# A nanobody against KhpA

The target is the RNA-binding protein KhpA from Lentisphaerota.

Target sequence: MQMFGKKDSSSAPAAAKSIDKKTPAGSADLENFVDYVVRALVDQPDAVRVEIEKLENSTLIKINCAKEDMGKVIGKNGKTIMAIRSLVSGAGGRLGQKFSVEVVE

Starting nanobody, numbered sequentially along the chain: QVQLQESGGGLVQAGGSLRLSCAVSGITPSKYAMYWYRQAPGKQRELVAIILSSGSTWYADSAKGRFTISRDNTKNTVYLQMDNLKPEDTAVYYCNAVAGADEYWGQGTQVTVSS

Here is the predicted structure of the unmutated complex.
């Protein structure tokens, strides 16, 4: 009798599903939050890139997406980007850190 | 310290034009996105135009084809050229920037468009 496991030699990345509640949220968590929200807003989520740029006294979270989706991230009368900015700034304040959010090309 | 100072508002007849200016000090405006908002009496503030640090622009539907945002880096000034003005454009216009983690606003300049 031959036991036959289906194996490939890939080193697929482990799913990072659990959230460690003991560790306070940090800048990576805010980057991931912005990434999650923006991908949920757009038609081409695979084109979304969120990057962090460290500045002298703050951290800038940069949102890049397909040009066709920029209006979706900005939202009617800018309300969506203003909401994202407010949440990130508020969360950053609780971390004792300054964060900003910008849409870039 | 960062300061934004709007100017160029005033009274204009429908169909006319105005150019608003936002003088920027304390930051280099070409390194940041710059925003124009407006607020009419009794209404919520609304975004009108953005110029990104790259120079790319975005306009609200109400402004497309009539308004042009631009920047003069030698003067550290951001402009909003408003053409074919309508009474619905009557509002206080605000310049805005986010630099670092701080949000900056000017005091606003009144634009009044008479029919």
């Amino acid at each position: 009798m031959q036991m036959f496991g289906k194996k490939d030699s890939s080193s697929a990345p482990a799913a990072a599903k659990s959230i460690d509640k003991k560790t306070p949220a940090g800048s990576a968590d805010l980057e991931n939050f912005v990434d999650y929200v923006v991908r949920a807003l757009v038609d081409q989520p695979d084109a979304v890139r969120v990057e962090i740029e460290k500045l002298e006294n703050s951290t800038l979270i940069k949102i890049n997406c397909a040009k066709e989706d920029m209006g979706k991230v900005i939202g009617k009368n800018g309300k969506t980007i203003m909401a994202i900015r407010s949440l990130v700034s508020g969360a950053g304040g609780r971390l004792g850190q300054k964060f900003s959010v910008e849409v870039v090309e | 310290q960062v300061q934004l100072q709007e100017s160029g508002g005033g009274l204009v007849q429908a169909g006319g034009s105005l150019r608003l200016s936002c003088a920027v000090s304390g930051i280099t405006p070409s390194k940041y996105a710059m925003y124009w908002y407006r607020q009419a009496p009794g209404k919520q503030r609304e975004l009108v135009a953005i110029i990104l640090s790259s120079g790319s622009t975005w306009y609200a539907d109400s402004a497309k084809g009539r308004f042009t945002i631009s920047r003069d880096n030698t003067k550290n000034t951001v402009y909003l050229q408003m053409d074919n003005l309508k009474p619905e454009d009557t509002a206080v216009y605000y310049c805005n920037a986010v630099a670092g983690a701080d949000e900056y606003w000017g005091q606003g300049t009144q634009v009044t468009v008479s029919s």

Every structure and outcome here is a computed prediction, and none is a laboratory measurement.

## CDR2 and its neighbors

The first mutant combines Y35S in the nanobody's CDR1 with I50V and S56N in CDR2. The starting design has no reliable placement on KhpA, so the original residues have no known partners. The predicted effect is unfavorable. The mutant cannot be placed either, leaving no contacts to explain the result, and the starting sequence remains the working design.

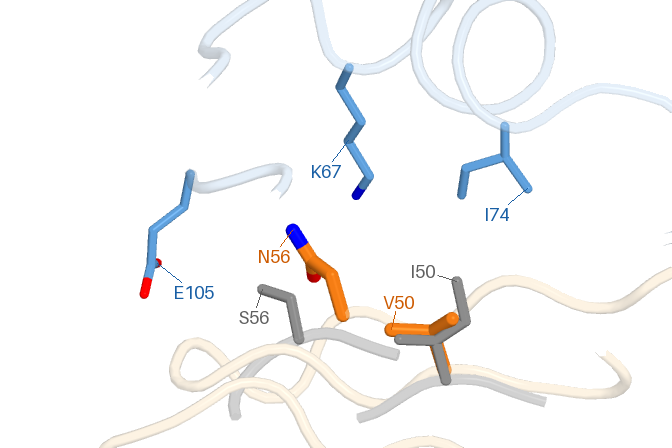
S56N and I50V with target Lys67, Ile74 and Glu105 (old side chains gray, new ones orange, target residues blue). In every panel, a dashed line is a polar contact in that particular model; the text goes by what most predictions agree on, which may be fewer bonds.

L52F changes a CDR2 leucine whose partners are likewise unknown. Predicted binding improves. The complex now has a defined arrangement, with the nanobody's Phe52 against target Met70, Val103 and Glu105. A broad aromatic ring probably covers the nonpolar methionine and valine better than leucine can. L52F enters the working design.

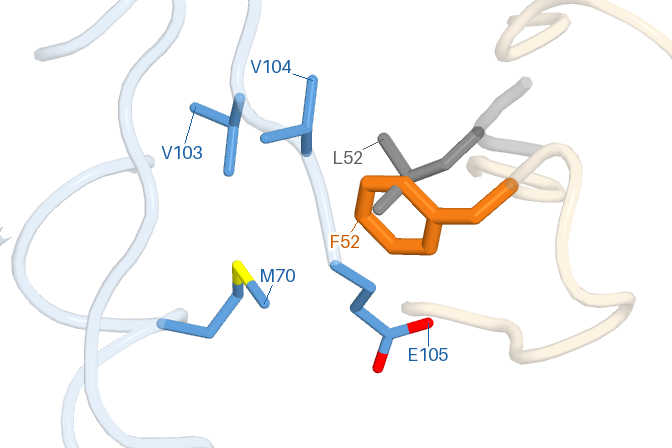
L52F with target Met70, Val103 and Glu105.

Next come W58F in CDR2 and V98I and A101G in CDR3. The nanobody's Trp58 rests on target Ile74, its Val98 grazes target Leu60, Arg85, Ser100 and Glu102, and its Ala101 meets target Ser58. Carrying these mutations, the modelled complex appears more stable than the working design.

Phe58 now covers target Gly71 as well as Ile74, and Ile98 settles against target Arg85 and Glu102. The backbones of the nanobody's Gly101 and Gly100 form hydrogen bonds to target Ser100 and Ser58, respectively. Losing a methyl group may let CDR3 approach the target's strands, although no mutation can be credited separately. All three are carried forward.

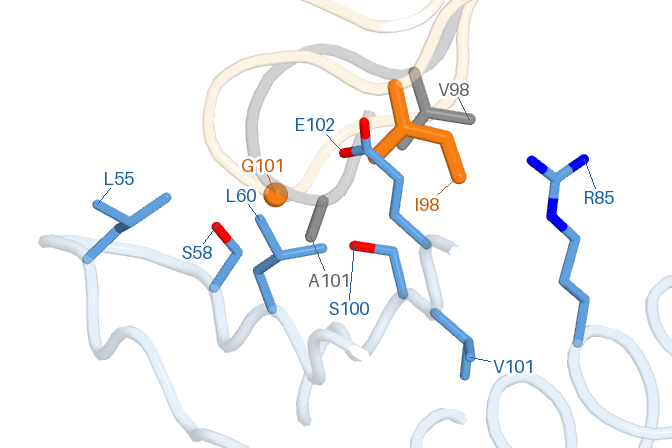
A101G and V98I with target Ser58, Arg85, Ser100 and Glu102.

## CDR1, the base of CDR3 and the aromatic contacts

K31S and M34I in CDR1 are combined with A99V in CDR3. None of the original residues makes lasting contact with KhpA. Against the working design, this mutant likely loses on binding, by a wide margin.

The nanobody shifts, and of the new residues only Ser31 brushes the target, at Glu102. The nanobody's Phe52 and Ser54 let go of target Glu105. Its Leu47 trades a backbone hydrogen bond with target Asn77 for simple contact, and its Tyr35 leans on target Arg85. The mutations may act indirectly, through loop shape.

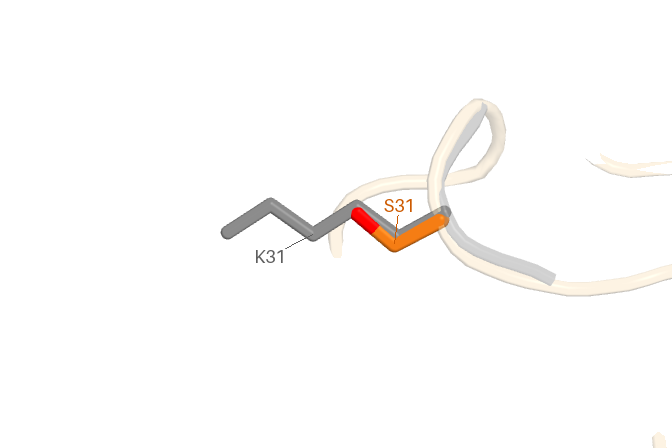
K31S, with the old binder superimposed on the new pose and no target residue near enough to draw.

M34I is then tested alone, at a nanobody position with no persistent target partner. The prediction is strongly unfavorable. Ile34 also stays clear of KhpA, and the only new contact is between the nanobody's Tyr35 and target Arg85, which does not explain the loss. The mutation is set aside.

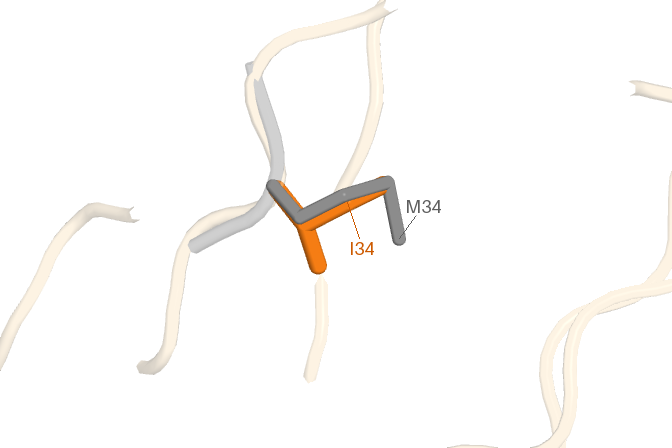
M34I, with no target residue close enough to show.

The following mutant carries F52N, F58W and I98A. In the working design, Phe52 covers target Met70, Val103 and Glu105, Phe58 covers target Gly71 and Ile74, and Ile98 touches target Arg85 and Glu102. Predicted binding worsens.

In a shifted complex, Asn52 meets target Glu102 and hydrogen-bonds to the backbone of target Val103. Trp58 retains only target Ile74, and Ala98 only target Arg85. The nanobody's Ser53 gains hydrogen bonds to target Glu102, but its Ser54 and Ser56 lose theirs to target Glu105, and its Gly100 releases target Ser58. The new polar contacts apparently cannot repay these losses and the uncovering of target Met70.

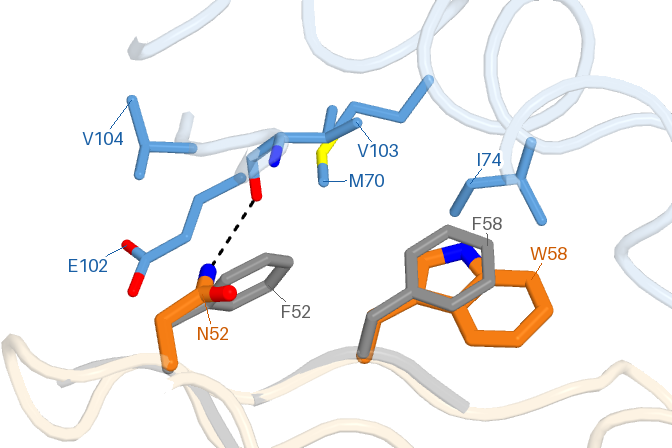
F52N and F58W with target Met70, Ile74, Glu102 and Val103, the old binder superimposed on the new pose.

K31S by itself replaces a CDR1 lysine that has no regular contact with the target. The modelled complex appears much less stable than the working design. The serine finds no partner either, so the contacts offer no explanation, and the nanobody keeps Lys31.

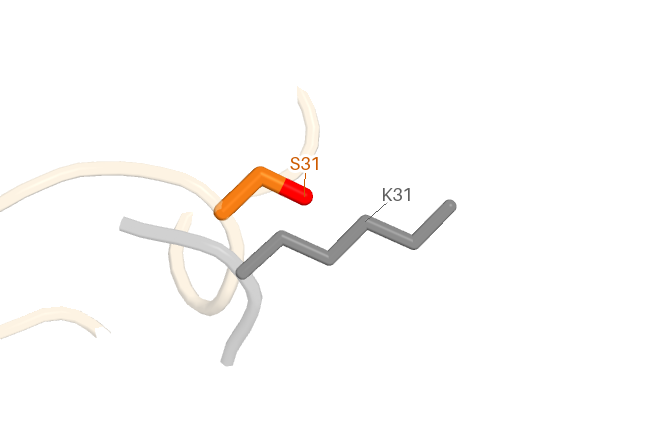
K31S, with no target residue within drawing range.

F52L, F58Y and G101A alter the nanobody's ring over target Met70, Val103 and Glu105, its ring over target Gly71 and Ile74, and the glycine bonded to target Ser100. This mutant is predicted to lose heavily to the working design.

Leu52 reaches only target Glu105, while Tyr58 adds target Met70. Ala101 keeps the backbone bond and touches target Ser58, Thr59 and Leu60. However, the nanobody's Gly100 loses its bond to target Ser58, and its Glu103 loses a salt bridge to target Arg85. Extra contact elsewhere does not appear to compensate, and the weaker coverage by leucine fits the earlier L52F result.

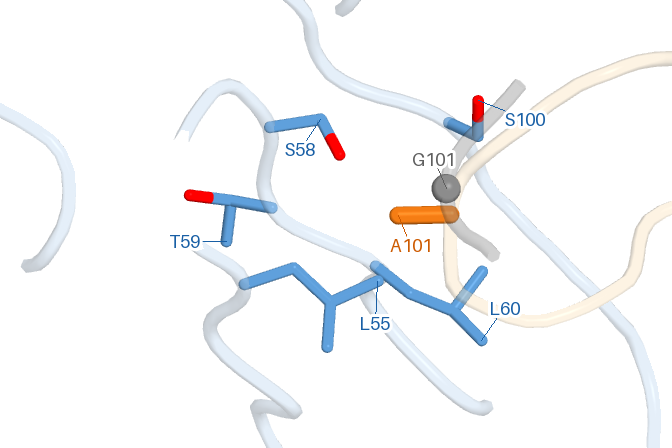
G101A with target Ser58, Thr59, Leu60 and Ser100.

A99V alone enlarges a CDR3 residue that does not steadily touch KhpA. Its predicted effect is strongly unfavorable. Val99 makes no lasting contact, but the salt bridge from the nanobody's Glu103 to target Arg85 disappears. In this sequence context, the branched side chain may alter how CDR3 sits.

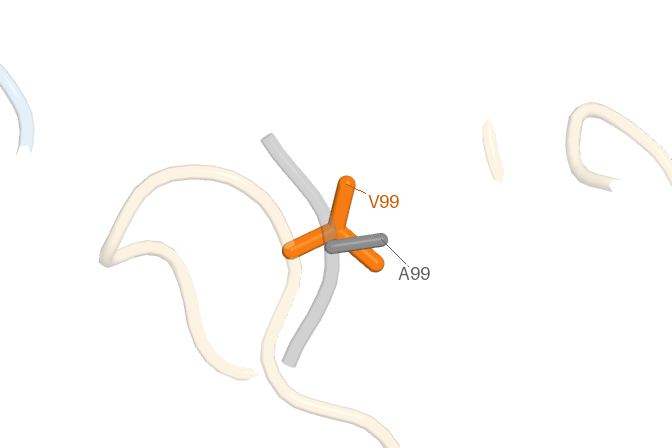
A99V, with the old binder overlaid on the new pose and no target residue near enough to draw.

## Around the target's Arg85 and Glu105

S56K, I98H and G101T replace the nanobody's serine bonded to target Glu105, its isoleucine against target Arg85 and Glu102, and its glycine bonded to target Ser100. Predicted binding worsens sharply, and the nanobody can no longer be placed reliably. Lysine might seem a natural partner for glutamate, but this combination gives no evidence of such a pairing.

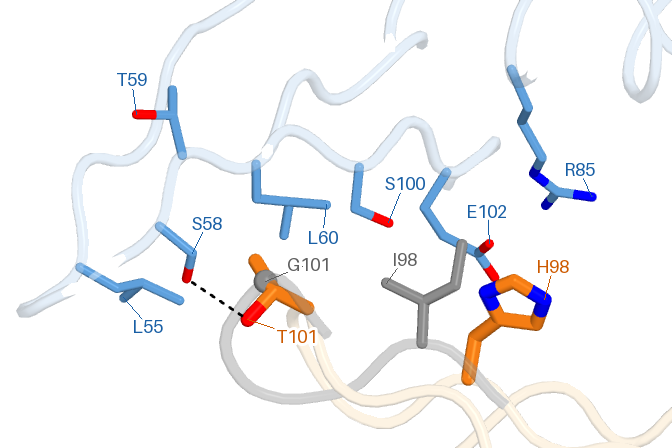
G101T and I98H with target Ser58, Arg85, Ser100 and Glu102.

Another mutant combines S56V, N96D and I98V. The nanobody's Ser56 hydrogen-bonds to target Glu105, its Asn96 hydrogen-bonds to target Arg85, and its Ile98 lies against that arginine and target Glu102. With these mutations, the computed complex appears far less stable than the working design.

Asp96 does form a salt bridge with target Arg85, which Val98 also touches. Val56 contacts target Met70 and Glu105 but has no hydroxyl to offer. The nanobody shifts, its Phe52 leaving those same residues for target Glu102 and its Leu47 losing the backbone bond to target Asn77. The salt bridge seems insufficient to offset this rearrangement.

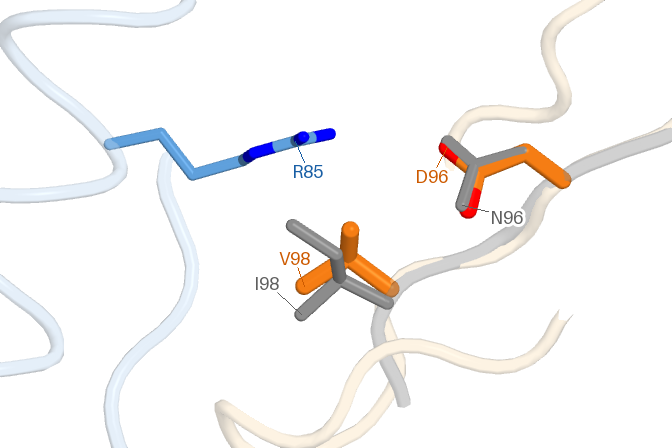
I98V and N96D with target Arg85, the old binder overlaid on the new pose.

Y35F removes just the hydroxyl from the nanobody's Tyr35, which hydrogen-bonds to target Arg85. Against the working design, it likely loses badly on binding. No dependable arrangement remains. Because the ring is retained and nothing else is mutated, this is good reason to infer that the hydroxyl helps anchor the interface.

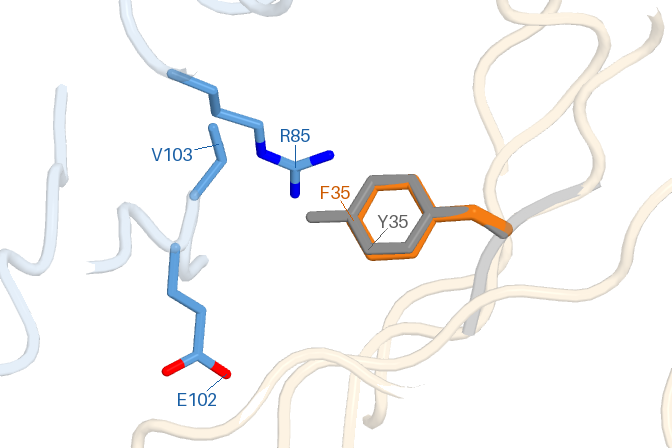
Y35F with target Arg85, Glu102 and Val103.

F52W, I98Q and G101R change the nanobody residues that meet the target's Met70 patch, its Arg85 and Glu102, and its Ser100, respectively. The prediction is very unfavorable, and the nanobody's position becomes uncertain. Added bulk at 52 or 101, or added polarity at 98, could each be responsible.

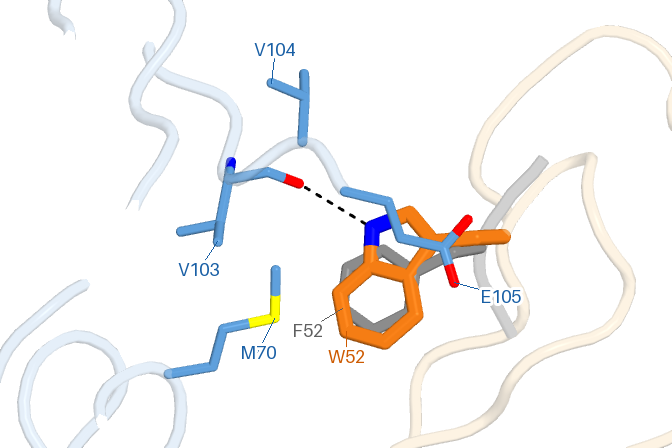
F52W with target Met70, Val103 and Glu105.

F52Y, I98V and G101L revisit the same nanobody positions, with the same original partners. Expected binding falls steeply, again without a trustworthy placement. The added hydroxyl at 52 is a modest change, but it cannot be judged separately from a shorter side chain at 98 and a much larger one at 101.

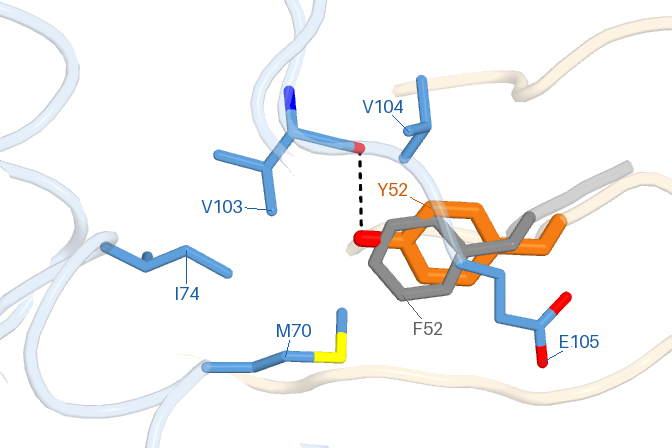
F52Y with target Met70, Ile74, Val103 and Glu105.

Y35I, S56T and E103W alter the nanobody's hydrogen bond to target Arg85, its hydrogen bond to target Glu105, and its salt bridge to Arg85, respectively. The modelled complex appears much less stable than the working design and has no well-defined geometry. Losing the hydroxyl at 35 could suffice, as Y35F suggests, so little can be concluded about the other mutations.

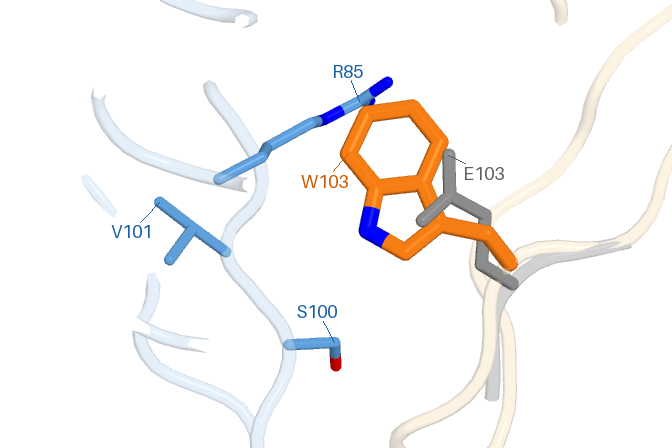
E103W with target Arg85, Ser100 and Val101, the mutant superimposed on the earlier design's pose.

## The CDR3 tip and CDR1

G100H, G101L and D102N rewrite the tip of CDR3. The nanobody's Gly100 and Gly101 bond through their backbones to target Ser58 and Ser100, and its Asp102 forms a salt bridge with target Lys98. This mutant is predicted to bind far less well than the working design.

His100 and Asn102 have no lasting partners, while Leu101 lies against target Glu53, Lys54, Leu55 and Leu60. The nanobody's Phe52 loses target Val103, and its Ile98 exchanges target Arg85 for Leu60. The leucine's new contacts probably cannot replace the backbone bonds and the charge pair.

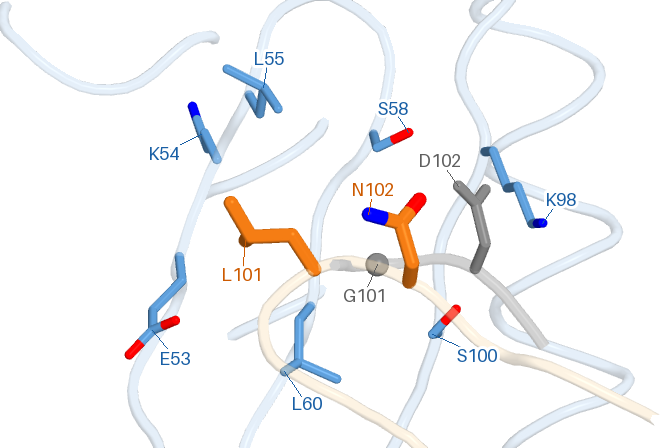
G101L and D102N with target Leu55, Leu60, Lys98 and Ser100.

P29S in CDR1 is combined with M34I and A99V. None of these nanobody positions has a steady target partner in the working design. The predicted effect is strongly favorable, and all three mutations are kept.

The new residues still stay clear of KhpA. The nanobody's Tyr35, however, gains a hydrogen bond to target Glu102 and nestles against both Glu102 and Arg85. Meanwhile, its Ile98 leaves target Arg85 and its Gly100 releases target Ser58.

M34I and A99V each fare much worse alone, and also together with K31S, so their effect depends on context. Removing the proline may let CDR1 accommodate them and reposition Tyr35. That remains an inference, since P29S is never tested alone.

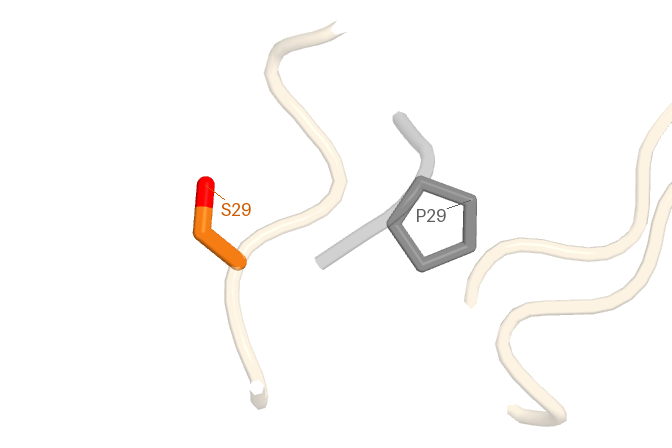
P29S, with the old binder superimposed on the new pose and no target residue close enough to show.

## What KhpA wants from a binder

The best design overall carries P29S, M34I, L52F, W58F, V98I, A99V and A101G. It has a confidently modelled interface and is predicted to bind far better than the start.

Final sequence: QVQLQESGGGLVQAGGSLRLSCAVSGITSSKYAIYWYRQAPGKQRELVAIIFSSGSTFYADSAKGRFTISRDNTKNTVYLQMDNLKPEDTAVYYCNAIVGGDEYWGQGTQVTVSS

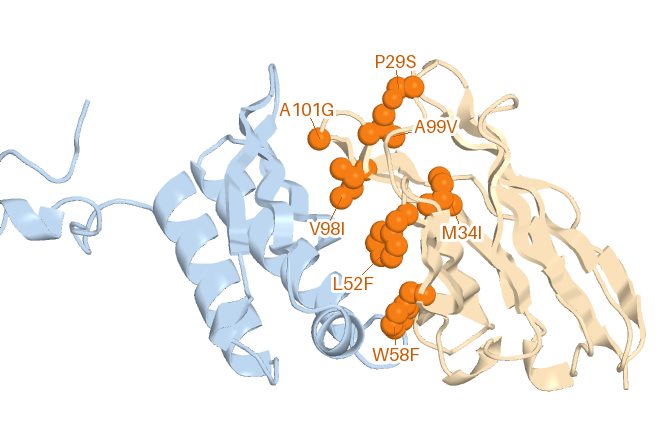
The whole final complex, with the target pale blue, the binder pale orange and side chains that differ from the start as orange spheres.

The predictions favor nonpolar cover for the target's Met70, Gly71 and Ile74, supplied by the nanobody's Phe52, Phe58 and Ile50. Beside that patch, the small hydroxyl side chains of its Ser54 and Ser56 bond to target Glu105. The framework contributes too: the nanobody's Tyr37 meets target Met82, and the backbones of its Arg45 and Leu47 bond to target Lys79 and Asn77.

The target's Arg85 and Glu102 appear to want a tyrosine at nanobody position 35, supported by Asn96 bonding to the arginine. In CDR3, the favored arrangement places Ile98 and the Gly101 backbone against target Ser100, with an acidic residue at 102 facing target Lys98. Single mutations directly support only Phe52 and Tyr35 among these contacts.

The predictions argue against removing the Tyr35 hydroxyl or replacing Phe52 with leucine and, less firmly, against bulky residues at the CDR3 tip. They also discourage K31S, and M34I or A99V on their own. Those two are favored only together with P29S, so nanobody residues away from the target are best judged in combination.